The starting design was a nanobody (VHH) modelled against a bacterial XRE family transcriptional regulator. Every structure and outcome described here was computed, and none was measured.

Target sequence: MAVTYNRDQIRAALAITDPAVSSFLDLQTGNVVSITEGDQSPANQELSVLIMKSYGDRFRYIPGGNPAADDAAVSAWLENEGLT

Starting nanobody: EVQLVESGGRLVRTGGSLRLSCAASGRTSSIVIVGWFRQAPGKEREVVAAIHLESRLKWHADFVKGRFTISRDNAKNTVYLQMNSLKPEDTAVYYCAARRGGKGSSSQYDYWGQGTQVTVSS

Predicted structure:
């Protein structure tokens, strides 16, 4: 089965300007997950470990800092990651 | 085309401290994760810690938690491993390794340093 990536979530992640938030596309689900620096919850800690251990094959980092991100920005990011 | 060079390994006594450095050169803009690994004679190489260079994510193996800290010098393309409360079982060759991002990204480390020897005596 092909996984469909959630383009609205990717666009929103590209637009994040909060430096405490890091976003990743989960290639198994097609959804974006985010980690907040300083969040000591078990769920945040467990997700952080999973992301670092499964990076590349399952997770891809989505850089923030583009508050004007649009659908073209999503397509460009997907192409750069080889996910098209 | 990426070169990694470890430095800082030496003989220290139990309870001592040591900081390892991993200097990256060449086409380093493609690198997204740097990890520290170690290998003792007759044992499999094991991951010690890793850092995602653009985010603030860090990871440390349970066997070094509270004793070792991975970090990065933003100005110098250098990743560090601060090693405290050293034990004889930390004796190993320590390697830094790097993962590429973007097209061709995977869970495998593509670039490896030559290693630096850490020896912890009683």
């Amino acid at each position: 089965m092909a996984v469909t990536y959630n383009r609205d979530q990717i666009r929103a992640a590209l637009a994040i300007t909060d430096p405490a938030v890091s976003s990743f596309l989960d290639l198994q689900t097609g959804n974006v997950v985010s980690i907040t620096e300083g969040d000591q919850s078990p769920a945040n800690q467990e997700l952080s470990v999973l992301i670092m251990k499964s990076y590349g094959d399952r997770f891809r980092y989505i850089p923030g800092g583009n508050p004007a991100a649009d659908d073209a920005a999503v397509s460009a990011w997907l192409e750069n990651e080889g996910l098209t | 085309e990426v070169q990694l060079v470890e430095s800082g390994g030496r003989l220290v006594r139990t309870g001592g401290s040591l900081r390892l450095s991993c200097a990256a050169s060449g086409r380093t803009s493609s690198i997204v994760i740097v990890g520290w690994f170690r290998q003792a004679p007759g044992k499999e190489r094991e991951v010690v810690a890793a850092i995602h260079l653009e985010s603030r994510l860090k990871w440390h193996a349970d066997f070094v938690k509270g004793r070792f800290t991975i970090s990065r010098d933003n100005a110098k393309n250098t990743v560090y491993l601060q090693m405290n409360s050293l034990k004889p079982e930390d004796t190993a060759v320590y390697y830094c390794a790097a993962r590429r991002g973007g097209k061709g990204s995977s869970s495998q480390y593509d670039y490896w340093g030559q290693g630096t020897q850490v020896t912890v005596s009683s």

Residues are numbered sequentially along each chain, not by an antibody scheme. The binder's CDR1 and CDR2 gathered around target M52, in a helix, and the nearby target rings Y55 and Y61. Binder L57 and W59 lay against that helix, and binder R56 formed a salt bridge with target E37. CDR3 hydrogen-bonded to target Y55 and D57 and reached across to R60, N80 and G82.

## Step 1: positions 33 and 57

The first variant changed I to W at position 33 in CDR1 and L to Y at position 57 in CDR2. The isoleucine had touched target M52 and Y55, and the leucine target I35, S48, I51 and M52. Predicted affinity fell sharply, and the start remained the baseline. No reliable pose emerged. The aromatic rings may have been too bulky, though neither was tested alone.

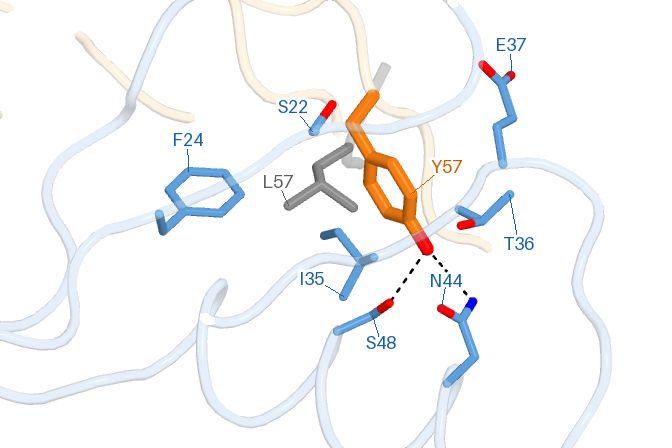
L to Y at position 57, with the old side chain gray, the new one orange and target residues, including F24, I35 and S48, blue. The close-ups each come from a single predicted structure, whose polar contacts are dashed; the text follows the consensus of the predictions, so the two can differ.

## Step 2: positions 52, 57, 102 and 103

CDR2 received H to M at position 52 and L to W at position 57, and CDR3 received G to N at position 102 and K to D at position 103. The histidine had rested on target M52, Y55 and Y61, near the leucine's patch. The glycine had grazed target R60, N80 and E81, while the lysine had touched target G82 and shared a backbone hydrogen bond with N80. This variant ranked far worse. It could not be placed with confidence, leaving the cause unresolved.

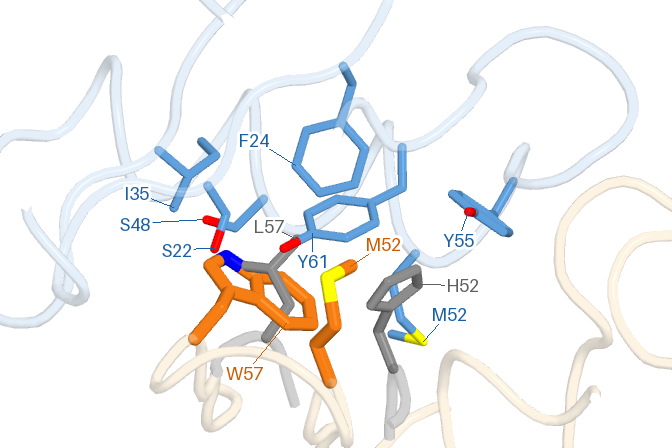
L to W at position 57 and H to M at position 52, with target I35, M52, Y55 and Y61.

## Step 3: positions 103 and 106

K to H at position 103 replaced the residue beside target N80 and G82, and S to Q at position 106 replaced one that brushed target Y55, G56 and D57. Predicted binding was reduced. Binder H103 only skimmed target G82, without the backbone bond, and binder S105 left target R60. A looser CDR3 probably outweighed a new hydrogen bond from binder H52 to target Y55.

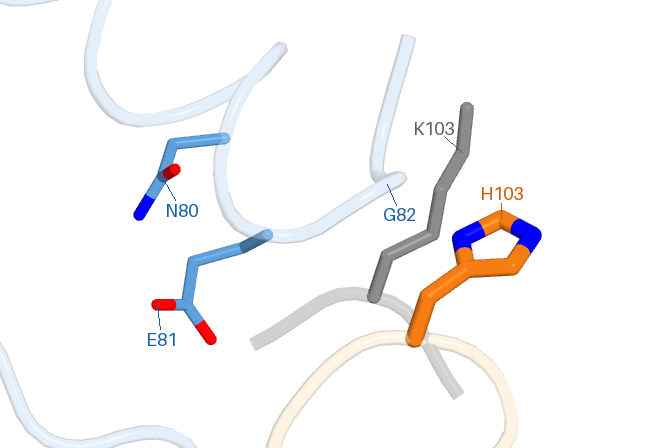
K to H at position 103, with target N80, E81 and G82.

## Step 4: positions 33, 55, 105 and 106

This step combined I to V at position 33, S to T at position 55, S to D at position 105 and S to R at position 106. On the target, the isoleucine had contacted M52 and Y55, and the serines had met Y61, R60 and, faintly, Y55 to D57, respectively. Predicted affinity was much lower. Without a dependable pose, the loss could not be traced to any one substitution.

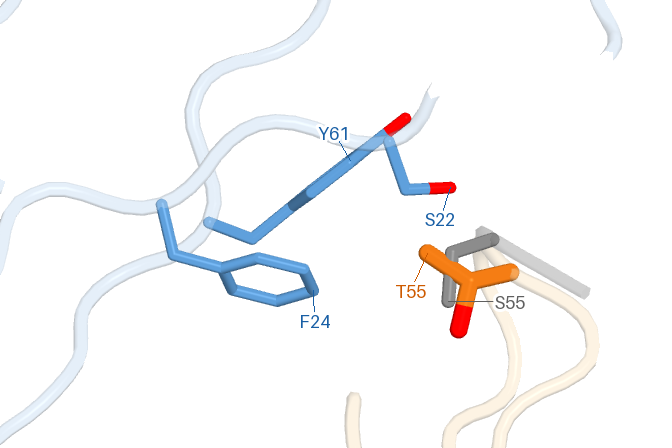
S to T at position 55, with target S22, F24 and Y61.

## Step 5: positions 57 and 105

L to P at position 57 altered the contact with target I35 and the helix, and S to R at position 105 altered the one with target R60. The design ranked far worse and had no convincing pose. Proline may have distorted CDR2, or the new arginine may have been repelled by target R60.

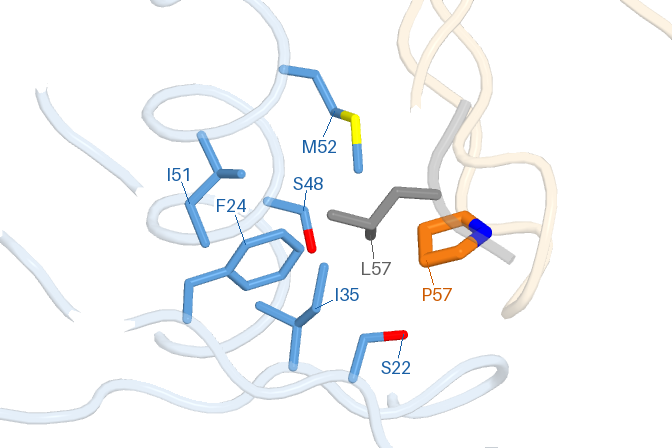
L to P at position 57, with target I35, S48, I51 and M52.

## Step 6: positions 54 and 105

Next came E to L at position 54, which had leaned on target Y61, and S to M at position 105, which had leaned on target R60. Predicted binding was greatly reduced, so the start was still the baseline. The modelled complex was too uncertain to show why these more hydrophobic side chains did poorly together.

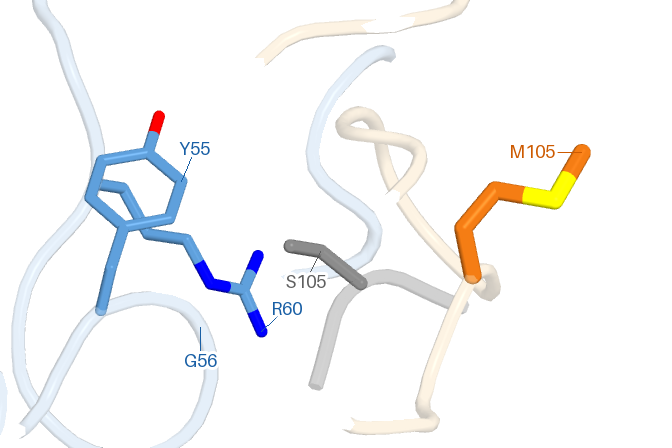
S to M at position 105, with the variant laid onto the earlier pose near target Y55, G56 and R60.

## Step 7: positions 51 and 103

I to V at position 51 shortened a CDR2 residue that scarcely reached target M52, and K to V at position 103 replaced the lysine at target N80 and G82. Predicted affinity rose, and both substitutions entered the baseline.

The pose shifted. Binder V103 now lay on target M52 and hydrogen-bonded to it backbone to backbone, while binder G102 made a similar bond with target Y55 and binder S55 met target F24. Binder I33 left target Y55, and CDR3 gave up target R60 and a hydrogen bond to D57. Binder V51 stayed marginal, so the gain plausibly came from CDR3 settling against the helix end.

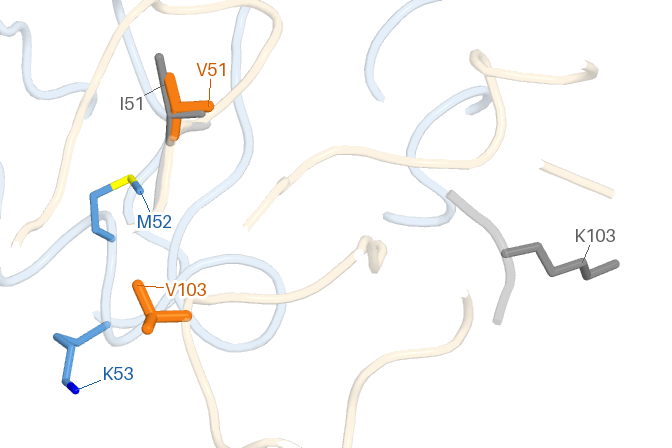
K to V at position 103 and I to V at position 51, with the old binder laid onto the new pose by target M52 and K53.

## Step 8: position 104

G to E at position 104 added an acidic side chain to a CDR3 residue with no lasting target contact. The variant ranked worse than the baseline. The glutamate found no steady partner, and the pose moved, losing the backbone bonds to target M52 and Y55 and the contact with F24. In this background, the loop may have relied on glycine's flexibility.

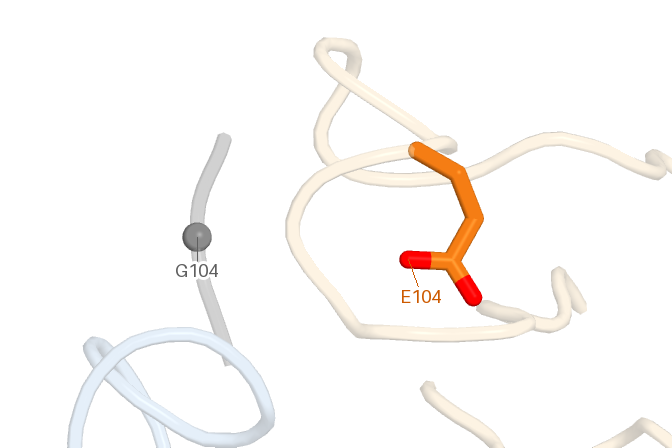
G to E at position 104, with the old binder laid onto the new pose and no target residue close enough to draw.

## Step 9: position 103

V to K at position 103 restored the original residue where valine had sat on target M52. Predicted affinity fell. The lysine returned to target G82 in a shifted pose, and the binder lost contacts with target F24 and I35, along with its G102 backbone bond to target Y55. Because binder V51 was retained, this isolated V103 as beneficial, probably because valine suits the nonpolar methionine.

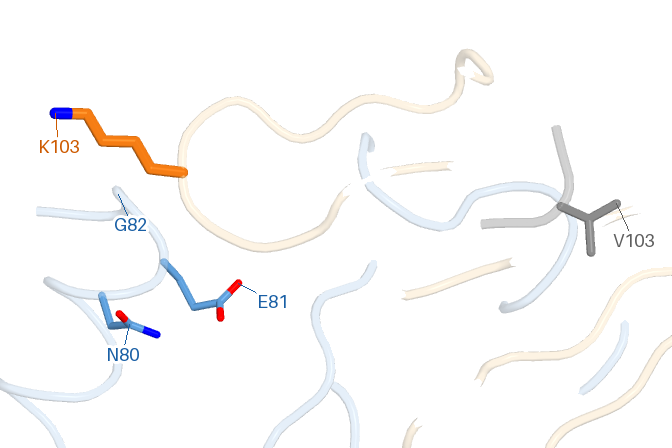
V to K at position 103, with the old binder laid onto the new pose by target N80, E81 and G82.

## Step 10: positions 104 and 110

G to E at position 104 was paired with D to A at position 110, also in CDR3. Neither old residue had consistently touched the target. Predicted affinity was far lower, and the pair was dropped. Binder E104 did lie against target K53 and form a salt bridge, so the contacts did not explain the loss.

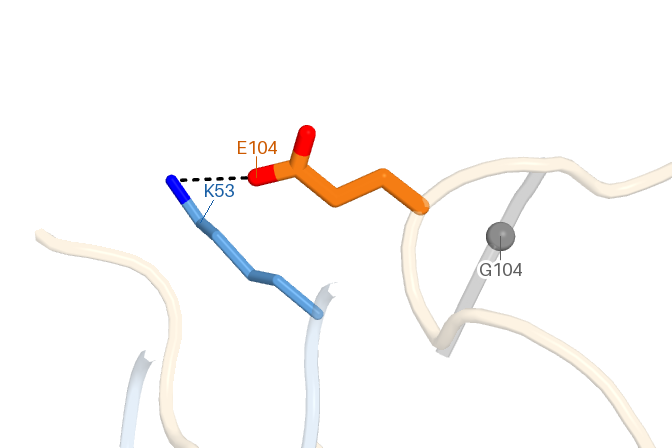
G to E at position 104, with target K53.

## Step 11: positions 99, 104, 108 and 110

R to T at position 99 and Q to E at position 108 accompanied G to E at position 104 and D to A at position 110. None of these CDR3 residues had a stable target contact in the baseline. Predicted binding was improved, and all four substitutions were carried forward.

Binder E104 again bridged to target K53, while the other three made no steady contact. Binder I33 moved from target M52 to Y55, and binder S55 left target F24. Only positions 99 and 108 distinguished this design from step 10, so one or both made the difference, perhaps by changing the loop's shape or charge balance.

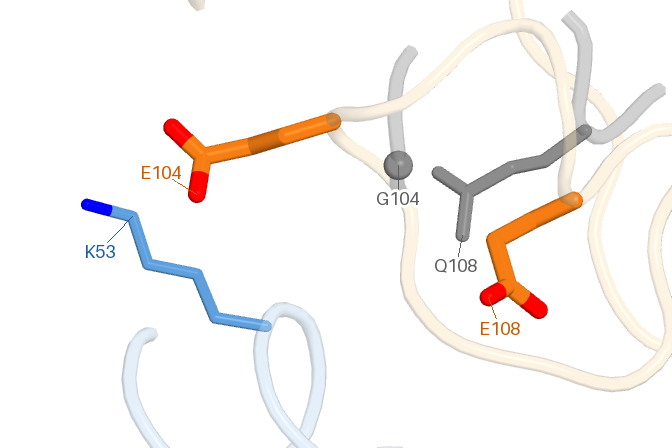
G to E at position 104 and Q to E at position 108, with target K53.

## Step 12: positions 52 and 103

The substitutions were H to F at position 52 and V to F at position 103. The histidine had touched target M52, Y55 and Y61 and hydrogen-bonded to Y55, and the valine had held target M52. Predicted affinity fell steeply. Binder F52 contacted target F24 and Y55 but had no polar group for the hydrogen bond. Binder F103 touched target M52 and K53 without the backbone bond. Either loss could have mattered.

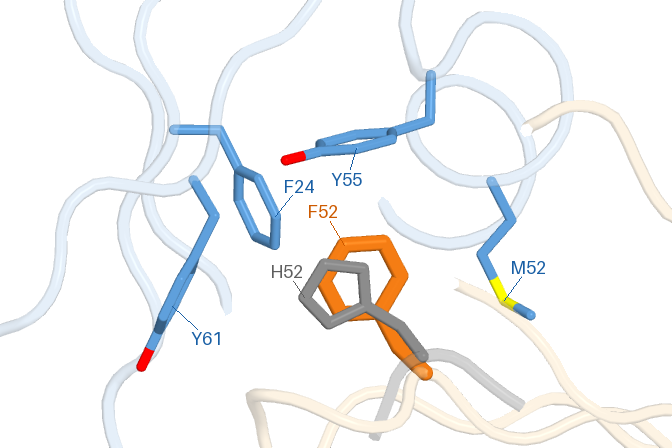
H to F at position 52, with target F24, M52, Y55 and Y61.

## Step 13: positions 52 and 104

H to N at position 52 replaced the same histidine, and E to S at position 104 replaced the partner of target K53. The result ranked far worse. Binder N52 kept target M52 and Y55 but lost Y61 and the hydrogen bond. Binder S104 made a backbone hydrogen bond to target D57, while the salt bridge and binder V103's bond to target M52 disappeared. New CDR2 contacts with target Y55 and F24 apparently could not compensate.

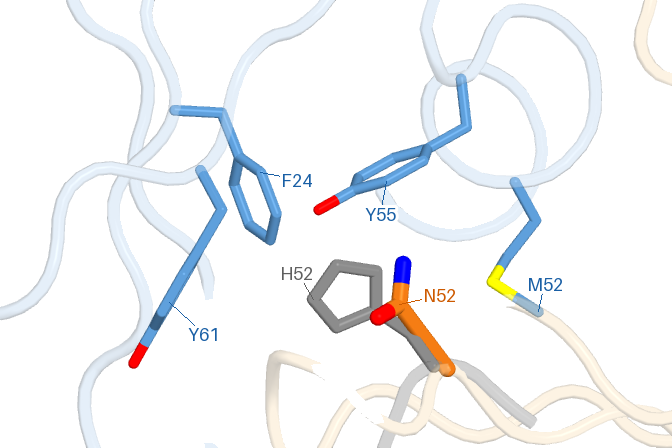
H to N at position 52, with target F24, M52, Y55 and Y61.

## Step 14: position 51

V to Y at position 51 enlarged a residue that only grazed target M52. Predicted affinity was higher, making this the baseline. The tyrosine itself hardly touched the target, but binder S55 regained target F24 and binder L57 left target S48. The benefit was probably indirect, through the positioning of CDR2.

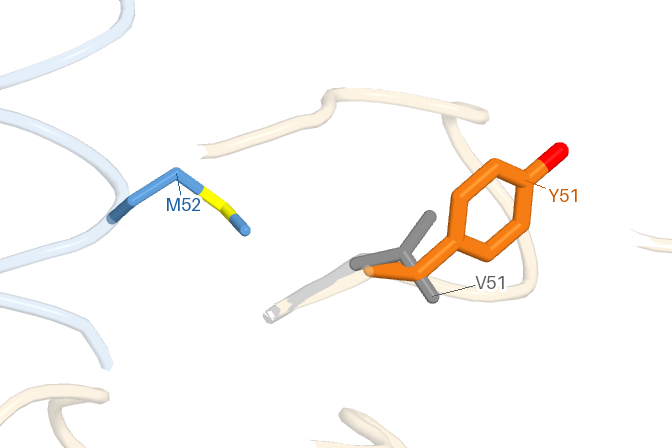
V to Y at position 51, with target M52.

## Step 15: position 51

Y to F at position 51 removed the hydroxyl from that residue at the fringe of target M52. Predicted binding was essentially unchanged, and tyrosine stayed. Phenylalanine made the same faint contact, suggesting that the ring mattered more than the hydroxyl.

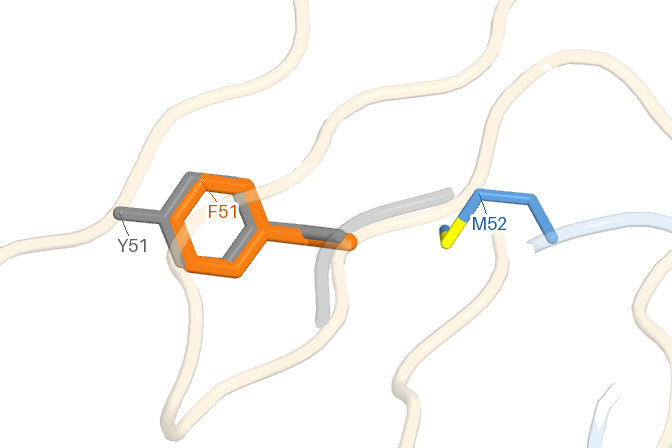
Y to F at position 51, with target M52.

## Step 16: positions 103 and 104

V to K at position 103 and E to G at position 104 put the starting residues back where CDR3 had gripped target M52 and K53. Predicted affinity was much lower. CDR3 returned toward its original contacts with target G82, R60 and Y55, and binder G104 had no steady partner. CDR2 lost target F24 and hydrogen bonds to target S22 and Y55, suggesting that this CDR3 pair helped set the whole pose.

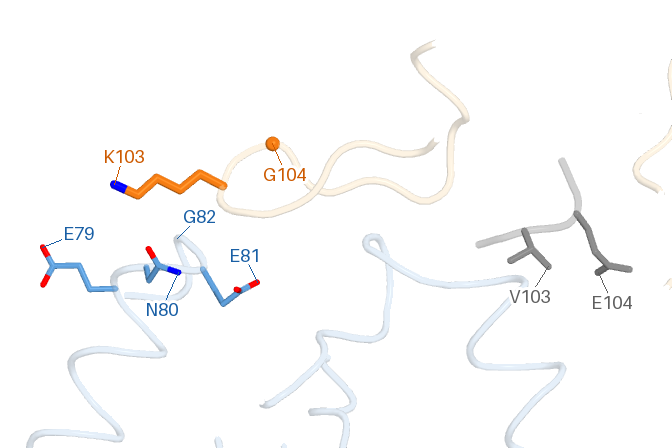
V to K at position 103 and E to G at position 104, with the old binder laid onto the new pose by target E79 to G82.

## Step 17: positions 51, 52, 103 and 104

This variant carried Y to I at position 51, H to F at position 52, V to F at position 103 and E to G at position 104. Between them, the old residues had engaged target M52, K53, Y55 and Y61. It ranked far worse than the baseline. Binder F103 kept the backbone bond to target M52 this time, but binder F52 lacked the hydrogen bond to target Y55, and the salt bridge was gone. Binder S55 and W59 also lost contacts. New ones with target P19, Q45 and M52 seemingly did not offset these combined losses.

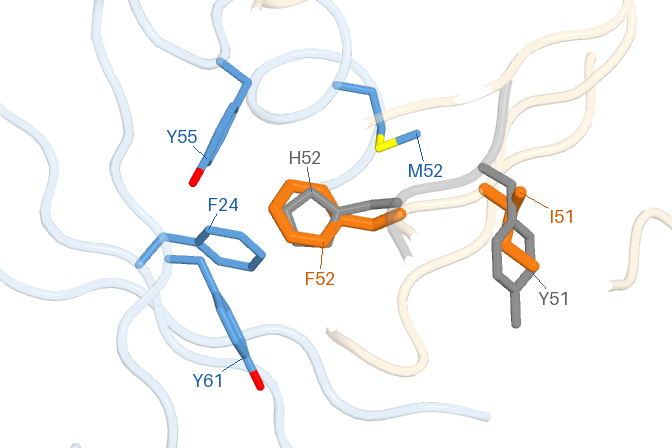
H to F at position 52 and Y to I at position 51, with target F24, M52, Y55 and Y61.

## The resulting design

The best design came from step 14. It ranked far better than the start and had a confidently predicted interface. Its changed residues were Y51, T99, V103, E104, E108 and A110.

Final nanobody: EVQLVESGGRLVRTGGSLRLSCAASGRTSSIVIVGWFRQAPGKEREVVAAYHLESRLKWHADFVKGRFTISRDNAKNTVYLQMNSLKPEDTAVYYCAATRGGVESSSEYAYWGQGTQVTVSS

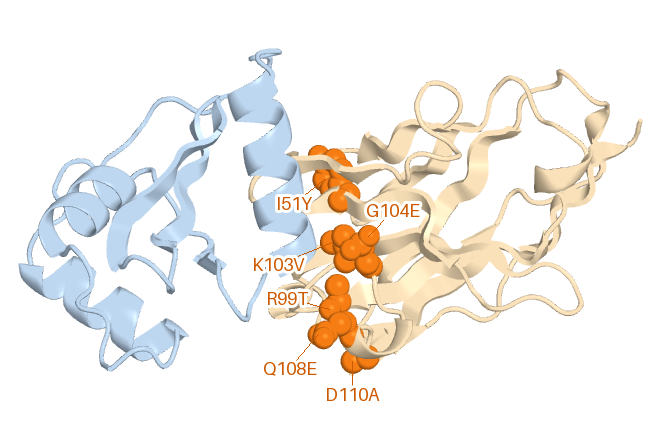
The whole final complex, with the target pale blue, the binder pale orange and side chains that differ from the start as orange spheres.

## What the predictions favor

The predictions favor a binder that surrounds target M52, K53 and Y55. In CDR3, that means a small hydrophobic side chain such as valine at 103, with the backbones of 102 and 103 bonded to target Y55 and M52. Glutamate at binder position 104 can pair with target K53, but it was favored only alongside binder T99, E108 and A110, so a modelled salt bridge alone is no assurance of a gain.

In CDR2, the favored residues are histidine at 52, which both packs and hydrogen-bonds, an aromatic ring at 51, and leucine at 57 against target F24, I35, I51 and M52. Binder V32 and I33 cover target Y55, binder E54 and S55 meet target Y61, binder W59 lies on the helix, and binder R56 pairs with target E37.

The predictions argue against lysine at binder position 103, which went with CDR3 reaching toward target G82. Replacing binder H52, L57 or S105 also looks risky, although those positions were only ever changed together with others.